Scientist: How does a small protein grip a site where hydrophobic helix faces and β-strands lie among charged side chains? Burying nonpolar surface helps, but polar groups that lose their water need new partners. The target is a bacterial gluconate 5-dehydrogenase, and the binder is a 72-residue minibinder.

Target sequence: MPMEAWHKVLNVNVTGTFLMSKAAGRHMIRQKSGKIINIASVAGLKGTDPRFMDTIGYNTSKGAIVTFTKDLAAKWGPDNVHVNAIAPGFFPTKMSKGLLDQGKEMVLDRTPLRRLGGEEDLMGAALFLASRASDYVTGEILSVDGGMNAV

Starting binder: LRDDLEIIILPIVDPDDTPDTHSYRVTVISPKGIVRLYKVRMKDDGTHVEMEFDDDGRLKVEGEGVTLEELN

Predicted structure:
Amino acid sequence: MPMEAWHKVLNVNVTGTFLMSKAAGRHMIRQKSGKIINIASVAGLKGTDPRFMDTIGYNTSKGAIVTFTKDLAAKWGPDNVHVNAIAPGFFPTKMSKGLLDQGKEMVLDRTPLRRLGGEEDLMGAALFLASRASDYVTGEILSVDGGMNAV
Amino acid sequence: LRDDLEIIILPIVDPDDTPDTHSYRVTVISPKGIVRLYKVRMKDDGTHVEMEFDDDGRLKVEGEGVTLEELN
């Protein structure tokens, strides 16, 4: 992986998440109220098989978001600001279509629910983390991955 | 959901980004349950960005090298 690609993915995923959280957090801390939902990945929770996901920079950056989420939750909890993350499994995108033609069967084999994620699969998790239902939940990494990370 | 703003920050790959910019999709759910979608583009070097949310969950950004696009 070229150094430029490494720095780009870290800047996009990690530095960008920090800058956005900092900007949003200033308002929320002043109001003593707010909820931030970061997007991690199951790729940030464990290694991935290089036959379908050979993305060490991406995986590393998503692991950093896990720790960032937990630490910010600890620091902003006293201000009643909740910081959580969703860790999605494999969801098809226009950009991942070619990769899915070769790796889809492997992904499904490793996914207990035996299907890819869809747009509606994230909606419930986001609503839970964005609502009063999660008022005692902070620092949590919620996997929405069809069970991929459980096995 | 009264008085709470909820924010979901998703880094995205945008074909209009330059080598020194990156983009995010920001979903804002207001206390009244109104959902707003934004695209924020900013420079990689951590330019000074100020964000402000009003009571209806409308996002405003200020800073050099940052742009905001409302998607809905």

Colleague: Every structure and every effect on binding here is computed from a model of the interface, not measured. Edits always refer to the binder, and each candidate builds on the running best.

Scientist: What does Leu5Gln/Glu50Trp do, in a loop and the fourth strand?

Colleague: Predicted binding is reduced. Neither this candidate nor the start can be placed reliably on the target, so contacts cannot explain why.

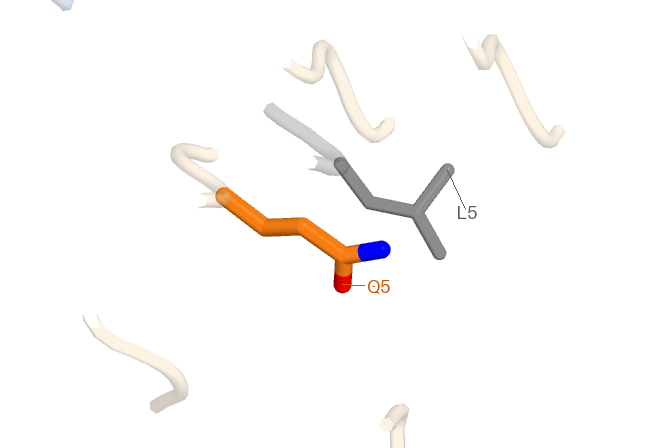
Leu5Gln, with the old binder overlaid on the new pose, the old side chain gray and the new orange; target residues, blue in close-ups, are too distant to appear. Dashes in these pictures mark polar contacts in a single prediction; the text follows the consensus of the predictions, so the two can differ.

Scientist: And Tyr24Trp/Glu50Trp, putting tryptophans in the second and fourth strands?

Colleague: It is expected to reduce affinity. The binder's placement is still too uncertain to suggest a cause.

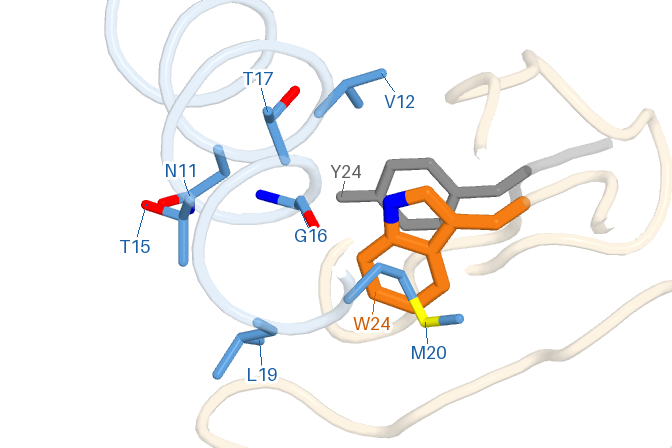
Tyr24Trp near target Val12, Gly16 and Met20.

Scientist: What about trimming the third strand's methionine with Met42Ala?

Colleague: Predicted binding is essentially unchanged, again without a dependable picture of the interface.

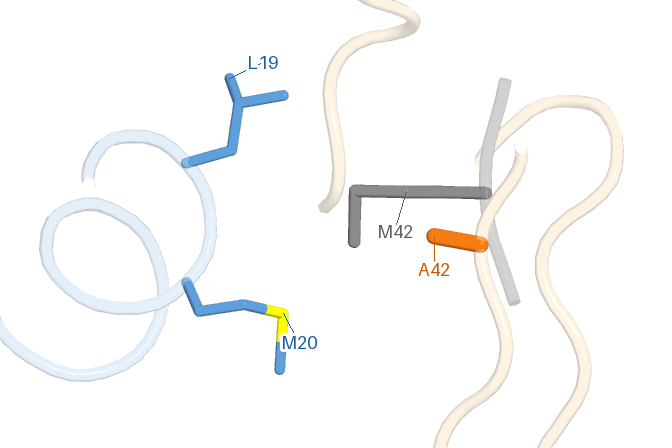
Met42Ala near target Leu19 and Met20.

Scientist: Leu10Gln/Met42Ala also makes the first strand more polar. What happens?

Colleague: Predicted affinity stays about level, and the binding mode remains unresolved.

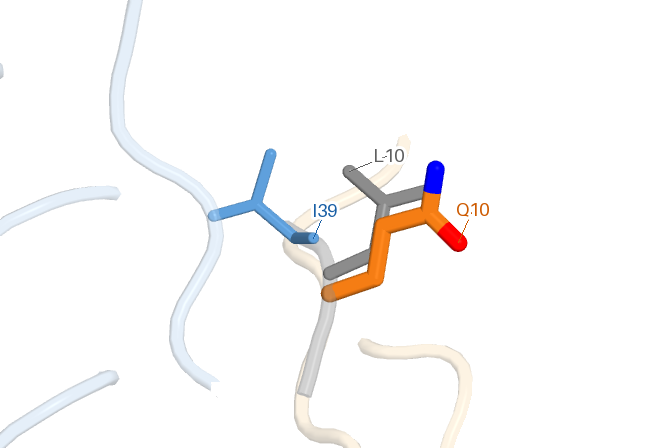
Leu10Gln beside target Ile39.

Scientist: How about Asp20Phe/Tyr24Arg, removing a loop's negative charge and adding a positive one to the second strand?

Colleague: Predicted binding is much the same, with no trustworthy contacts to interpret. The start remains the running best.

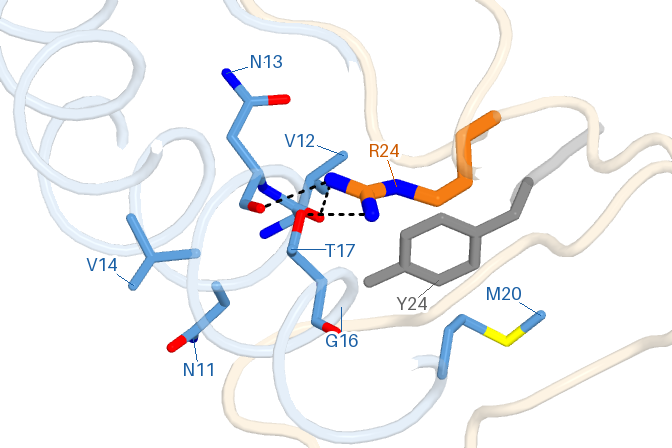
Tyr24Arg near target Val12, Gly16 and Met20.

Scientist: And Ile7Val/Leu10Glu, both in the first strand?

Colleague: Predicted affinity increases greatly, making this the running best. Where no placement was reliable before, binder Val7 now rests against target Met28 and forms backbone hydrogen bonds with target Lys35 and Ile37, pairing strand with strand. Binder Glu10 lies against target Ile39. Valine may keep isoleucine's preference for strands while fitting a tighter space, but neither edit can be credited alone.

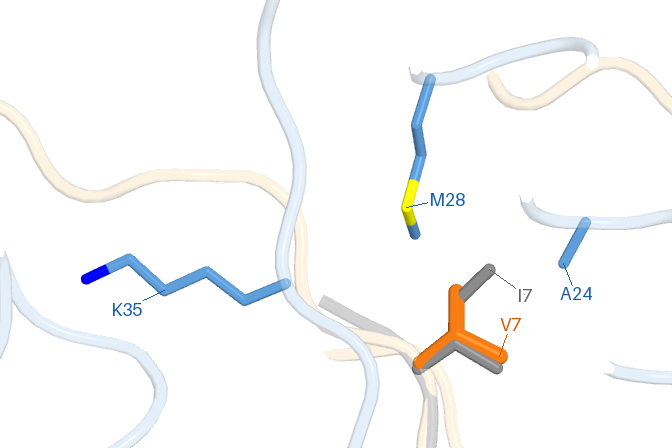
Ile7Val among target Ala24, Met28 and Lys35.

Scientist: What comes of Asp4Gln/Met51Val, in the opening loop and fourth strand?

Colleague: It is predicted to destabilize the complex. Binder Gln4 keeps aspartate's contacts with target Ser33 and Lys35 and avoids its repulsion from target Asp135, but loses the salt bridge to Lys35. Binder Val51 still meets target Met20 and Ala23, adding a backbone hydrogen bond to target Arg26. The binder also shifts, gaining contacts near its N-terminus while its Pro11 and Pro19 lose others, so the cause is hard to assign.

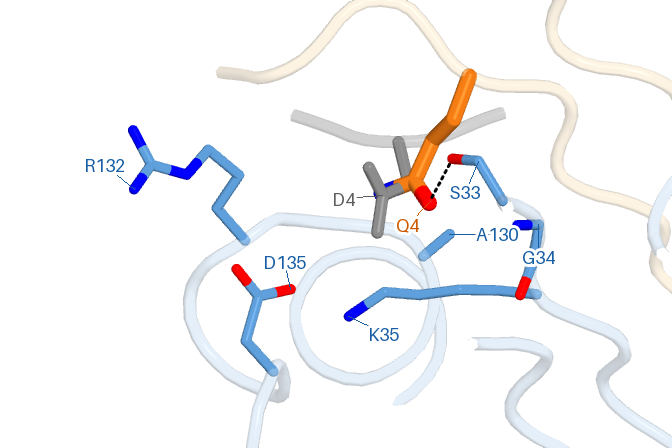
Asp4Gln near target Ser33, Lys35 and Asp135.

Scientist: What if that charge is reversed, in the loop edits Asp4Lys/Gly46Val?

Colleague: Predicted binding is improved, and both edits carry forward. Binder Lys4 gives up the hydrogen bond to target Ser33 and the salt bridge to target Lys35, but still leans on Lys35 and now pairs with target Asp135. Turning repulsion into attraction plausibly helps. However, binder Val46 also grazes target Leu19, where glycine had no lasting contact, and binder Ile9 gains backbone pairing with target Ile39.

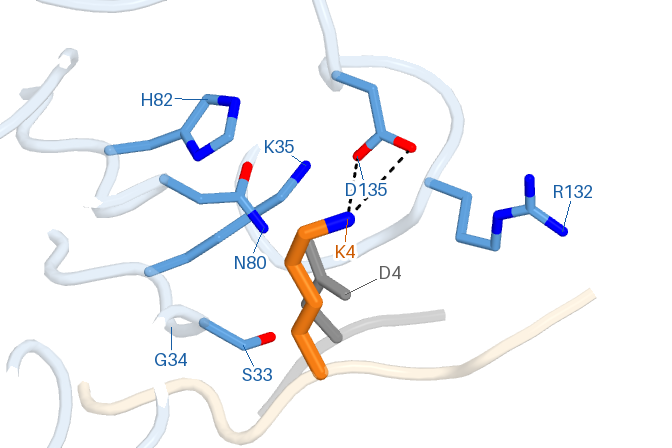
Asp4Lys near target Lys35, Arg132 and Asp135.

Scientist: How does Phe53Ser fare, in the fourth strand?

Colleague: Predicted affinity decreases. The phenylalanine ring covers target Ala24 and His27, whereas serine offers only a backbone hydrogen bond to His27. Neighbouring binder Glu52 also loses its hydrogen bond to target His27 and its salt bridge to target Arg30. The ring probably both buries surface and positions its neighbour.

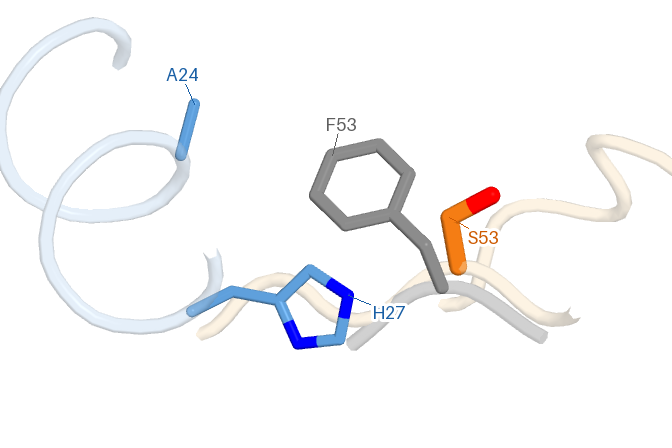
Phe53Ser beside target Ala24 and His27.

Scientist: And Arg2Glu/Ile8Leu, in the opening loop and first strand?

Colleague: Predicted binding is about unchanged, so neither is kept. Binder Glu2 makes a backbone hydrogen bond to target Arg132, which arginine only brushed. Binder Leu8 reaches target Ile39 as well as Ile37, but binder Ile9 loses its backbone bond to Ile39. The gains and the loss may cancel.

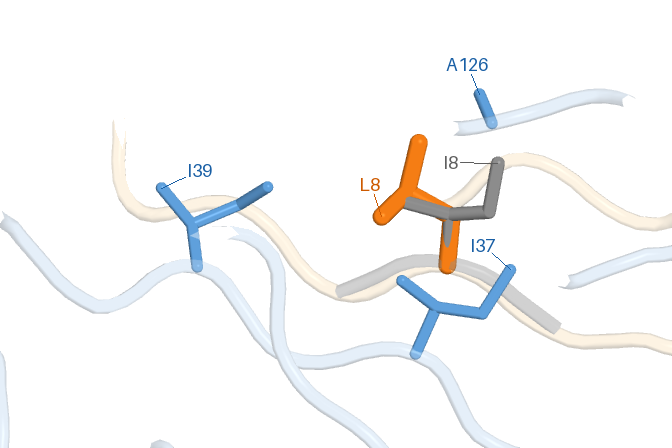
Ile8Leu near target Ile37 and Ile39.

Scientist: What does Lys4Arg do alone?

Colleague: It leaves predicted affinity roughly where it was, and lysine stays. Arginine preserves the salt bridge with target Asp135 and adds contact with target Gly34, but approaches the target's positive Lys35 and Arg132. Either positive side chain seems to serve.

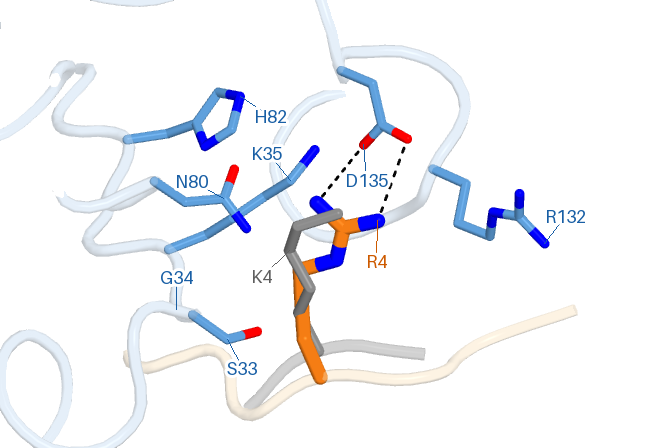
Lys4Arg near target Lys35, Arg132 and Asp135.

Scientist: What about Val7Leu/His22Met, in the first and second strands?

Colleague: This pair is expected to reduce affinity. Binder Leu7 keeps the backbone pairing but loses valine's contact with target Met28. Binder Met22 touches target Asn11 in addition to Val12. Elsewhere, binder Ile9 loses its bond to target Ile39, and binder Asp44 its salt bridge with target Lys8. Leucine may fit less neatly, though its effect is not isolated.

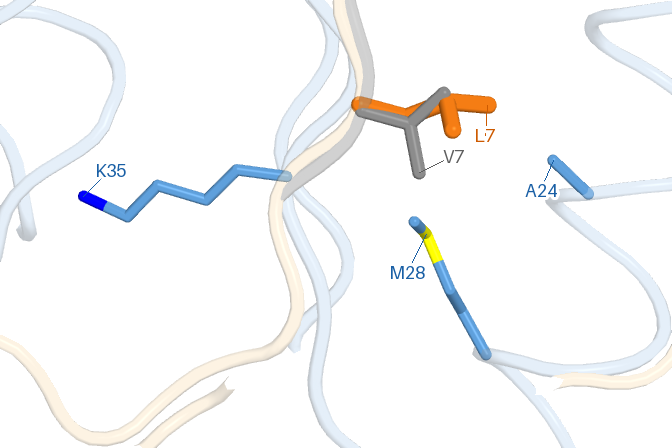
Val7Leu among target Ala24, Met28 and Lys35.

Scientist: And Glu6Val, in the first strand?

Colleague: It is predicted to stabilize the complex and joins the running best. Valine retains glutamate's contacts with target Lys35 and Ala130 and adds target Ile37. Binder Val7 also gains target Ala24, and binder Tyr24 gains target Val12. A compact, β-branched side chain likely suits this strand, covering nonpolar surface without the cost of burying a charge.

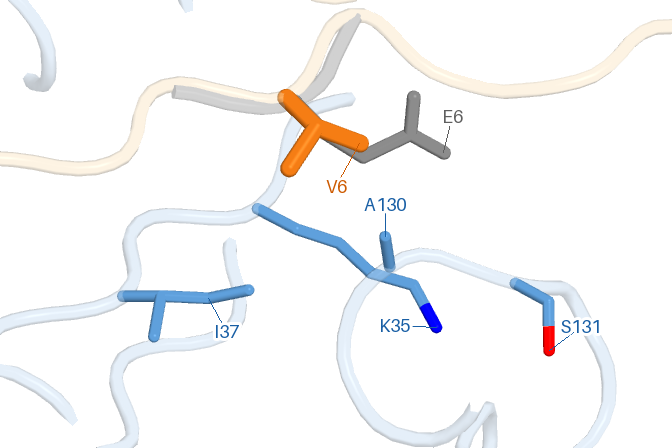
Glu6Val near target Lys35, Ile37 and Ala130.

Scientist: What happens with aromatic rings in the first and fourth strands, Val6Phe/Met51Phe?

Colleague: Predicted binding is reduced. Binder Phe6 trades target Ile37 for target Ser131. Binder Phe51 meets the same target residues as methionine, Met20, Ala23 and Ala24, while binder Glu52 loses its hydrogen bond to target His27. The extra bulk seems to fit poorly, but either ring could be responsible.

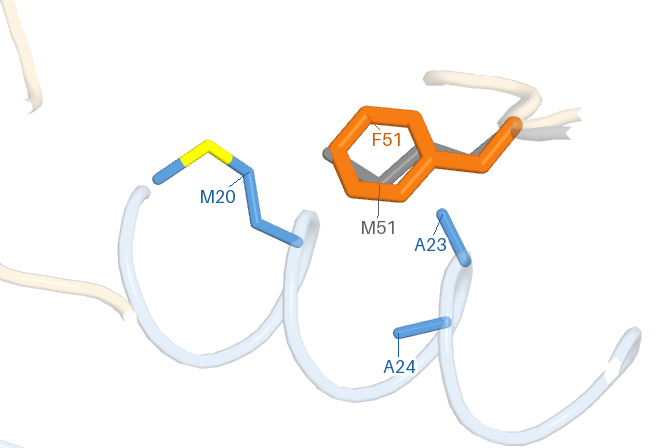
Met51Phe beside target Met20, Ala23 and Ala24.

Scientist: And Leu1Gly, at the N-terminus?

Colleague: Predicted affinity hardly moves, and the edit is not kept. Leucine only skims target Arg132 and glycine makes no persistent contact, so there is apparently little to lose.

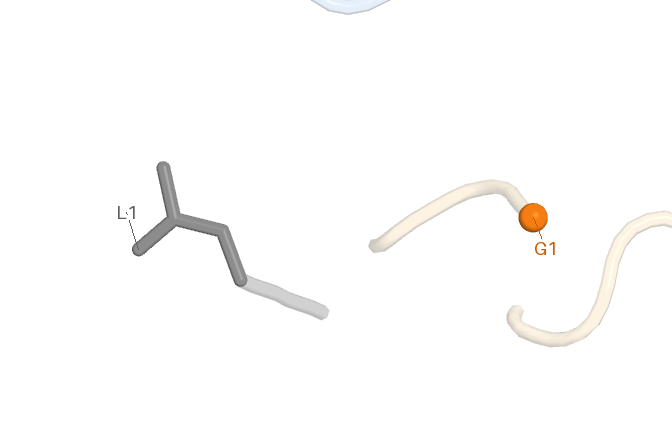
Leu1Gly, with the old binder overlaid on the new pose and no target residue near enough to draw.

Scientist: How does Lys4Arg/Glu50Met compare?

Colleague: Predicted binding is effectively unchanged, so the running best stands. Binder Arg4 again pairs with target Asp135 while sitting near the like charge of target Lys35. Binder position 50 scarcely reaches target Ala23 with either side chain.

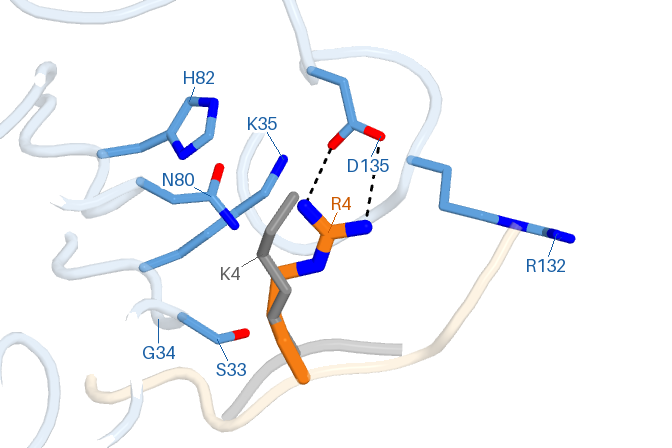
Lys4Arg near target Gly34, Lys35 and Asp135.

Scientist: What about Val7Arg/Asp44Asn, in the first strand and a loop?

Colleague: Predicted affinity decreases sharply. Binder Arg7 keeps the backbone pairing and hydrogen-bonds to target Ser21, but exchanges target Met28 for Ile36, while binder Ile9 loses its hold on target Ser21 and Ile39. Binder Asn44 still touches target Lys8 but cannot form aspartate's salt bridge. A long, charged side chain in a tight nonpolar space is probably costly, and the lost ion pair may add to that.

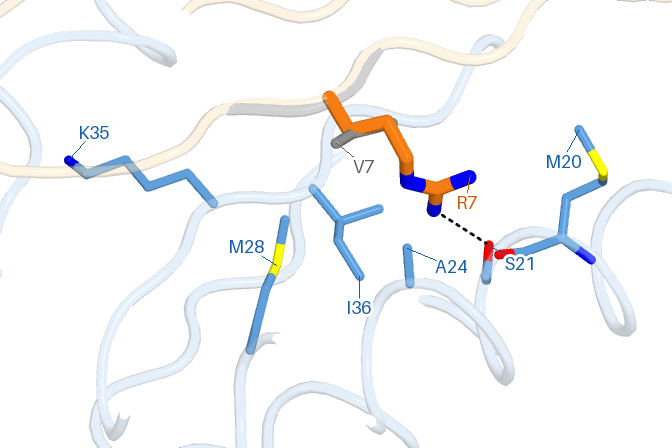
Val7Arg among target Ser21, Ala24, Met28 and Ile36.

Scientist: Which candidate ranks highest overall?

Colleague: The one carrying Asp4Lys/Glu6Val/Ile7Val/Leu10Glu/Gly46Val. Its predicted binding is greatly improved over the start, and its interface is modelled with confidence.

Its sequence: LRDKLVVIIEPIVDPDDTPDTHSYRVTVISPKGIVRLYKVRMKDDVTHVEMEFDDDGRLKVEGEGVTLEELN

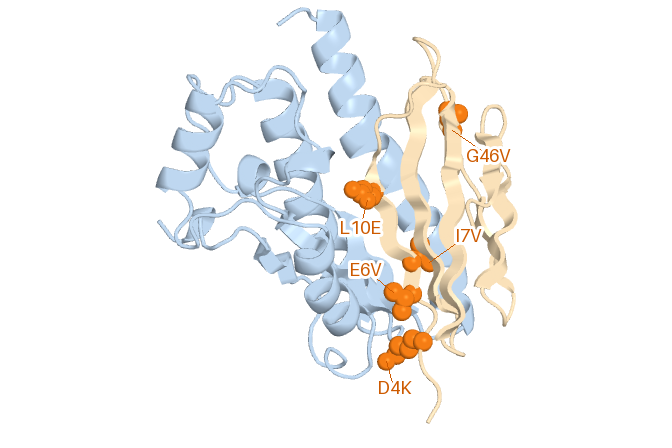
The whole final complex, with the target pale blue, the binder pale orange and side chains that differ from the start as orange spheres.

Scientist: So what does this target want from a binder?

Colleague: The predictions favor a binder segment whose backbone, at positions 5, 7 and 9, pairs with target Lys35, Ile37 and Ile39, with compact valines at binder positions 6 and 7. They also favor nonpolar cover for the target's helical surface: binder Tyr24, Val40, Met42 and Met51 around target Met20, and binder Phe53 against target Ala24 and His27.

Around that core, the preferred design matches charges, with lysine or arginine at binder position 4 facing target Asp135. Binder Asp3, Glu10, Asp44 and Glu52 pair with target Arg132, Lys94, Lys8 and Arg30 respectively, though no candidate isolates their contributions.

The predictions argue against replacing the ring at binder position 53 with a small polar group. Less certainly, because those edits come in pairs, they discourage extra bulk or charge at position 7, rings at 6 and 51, and removing the negative charge at 44.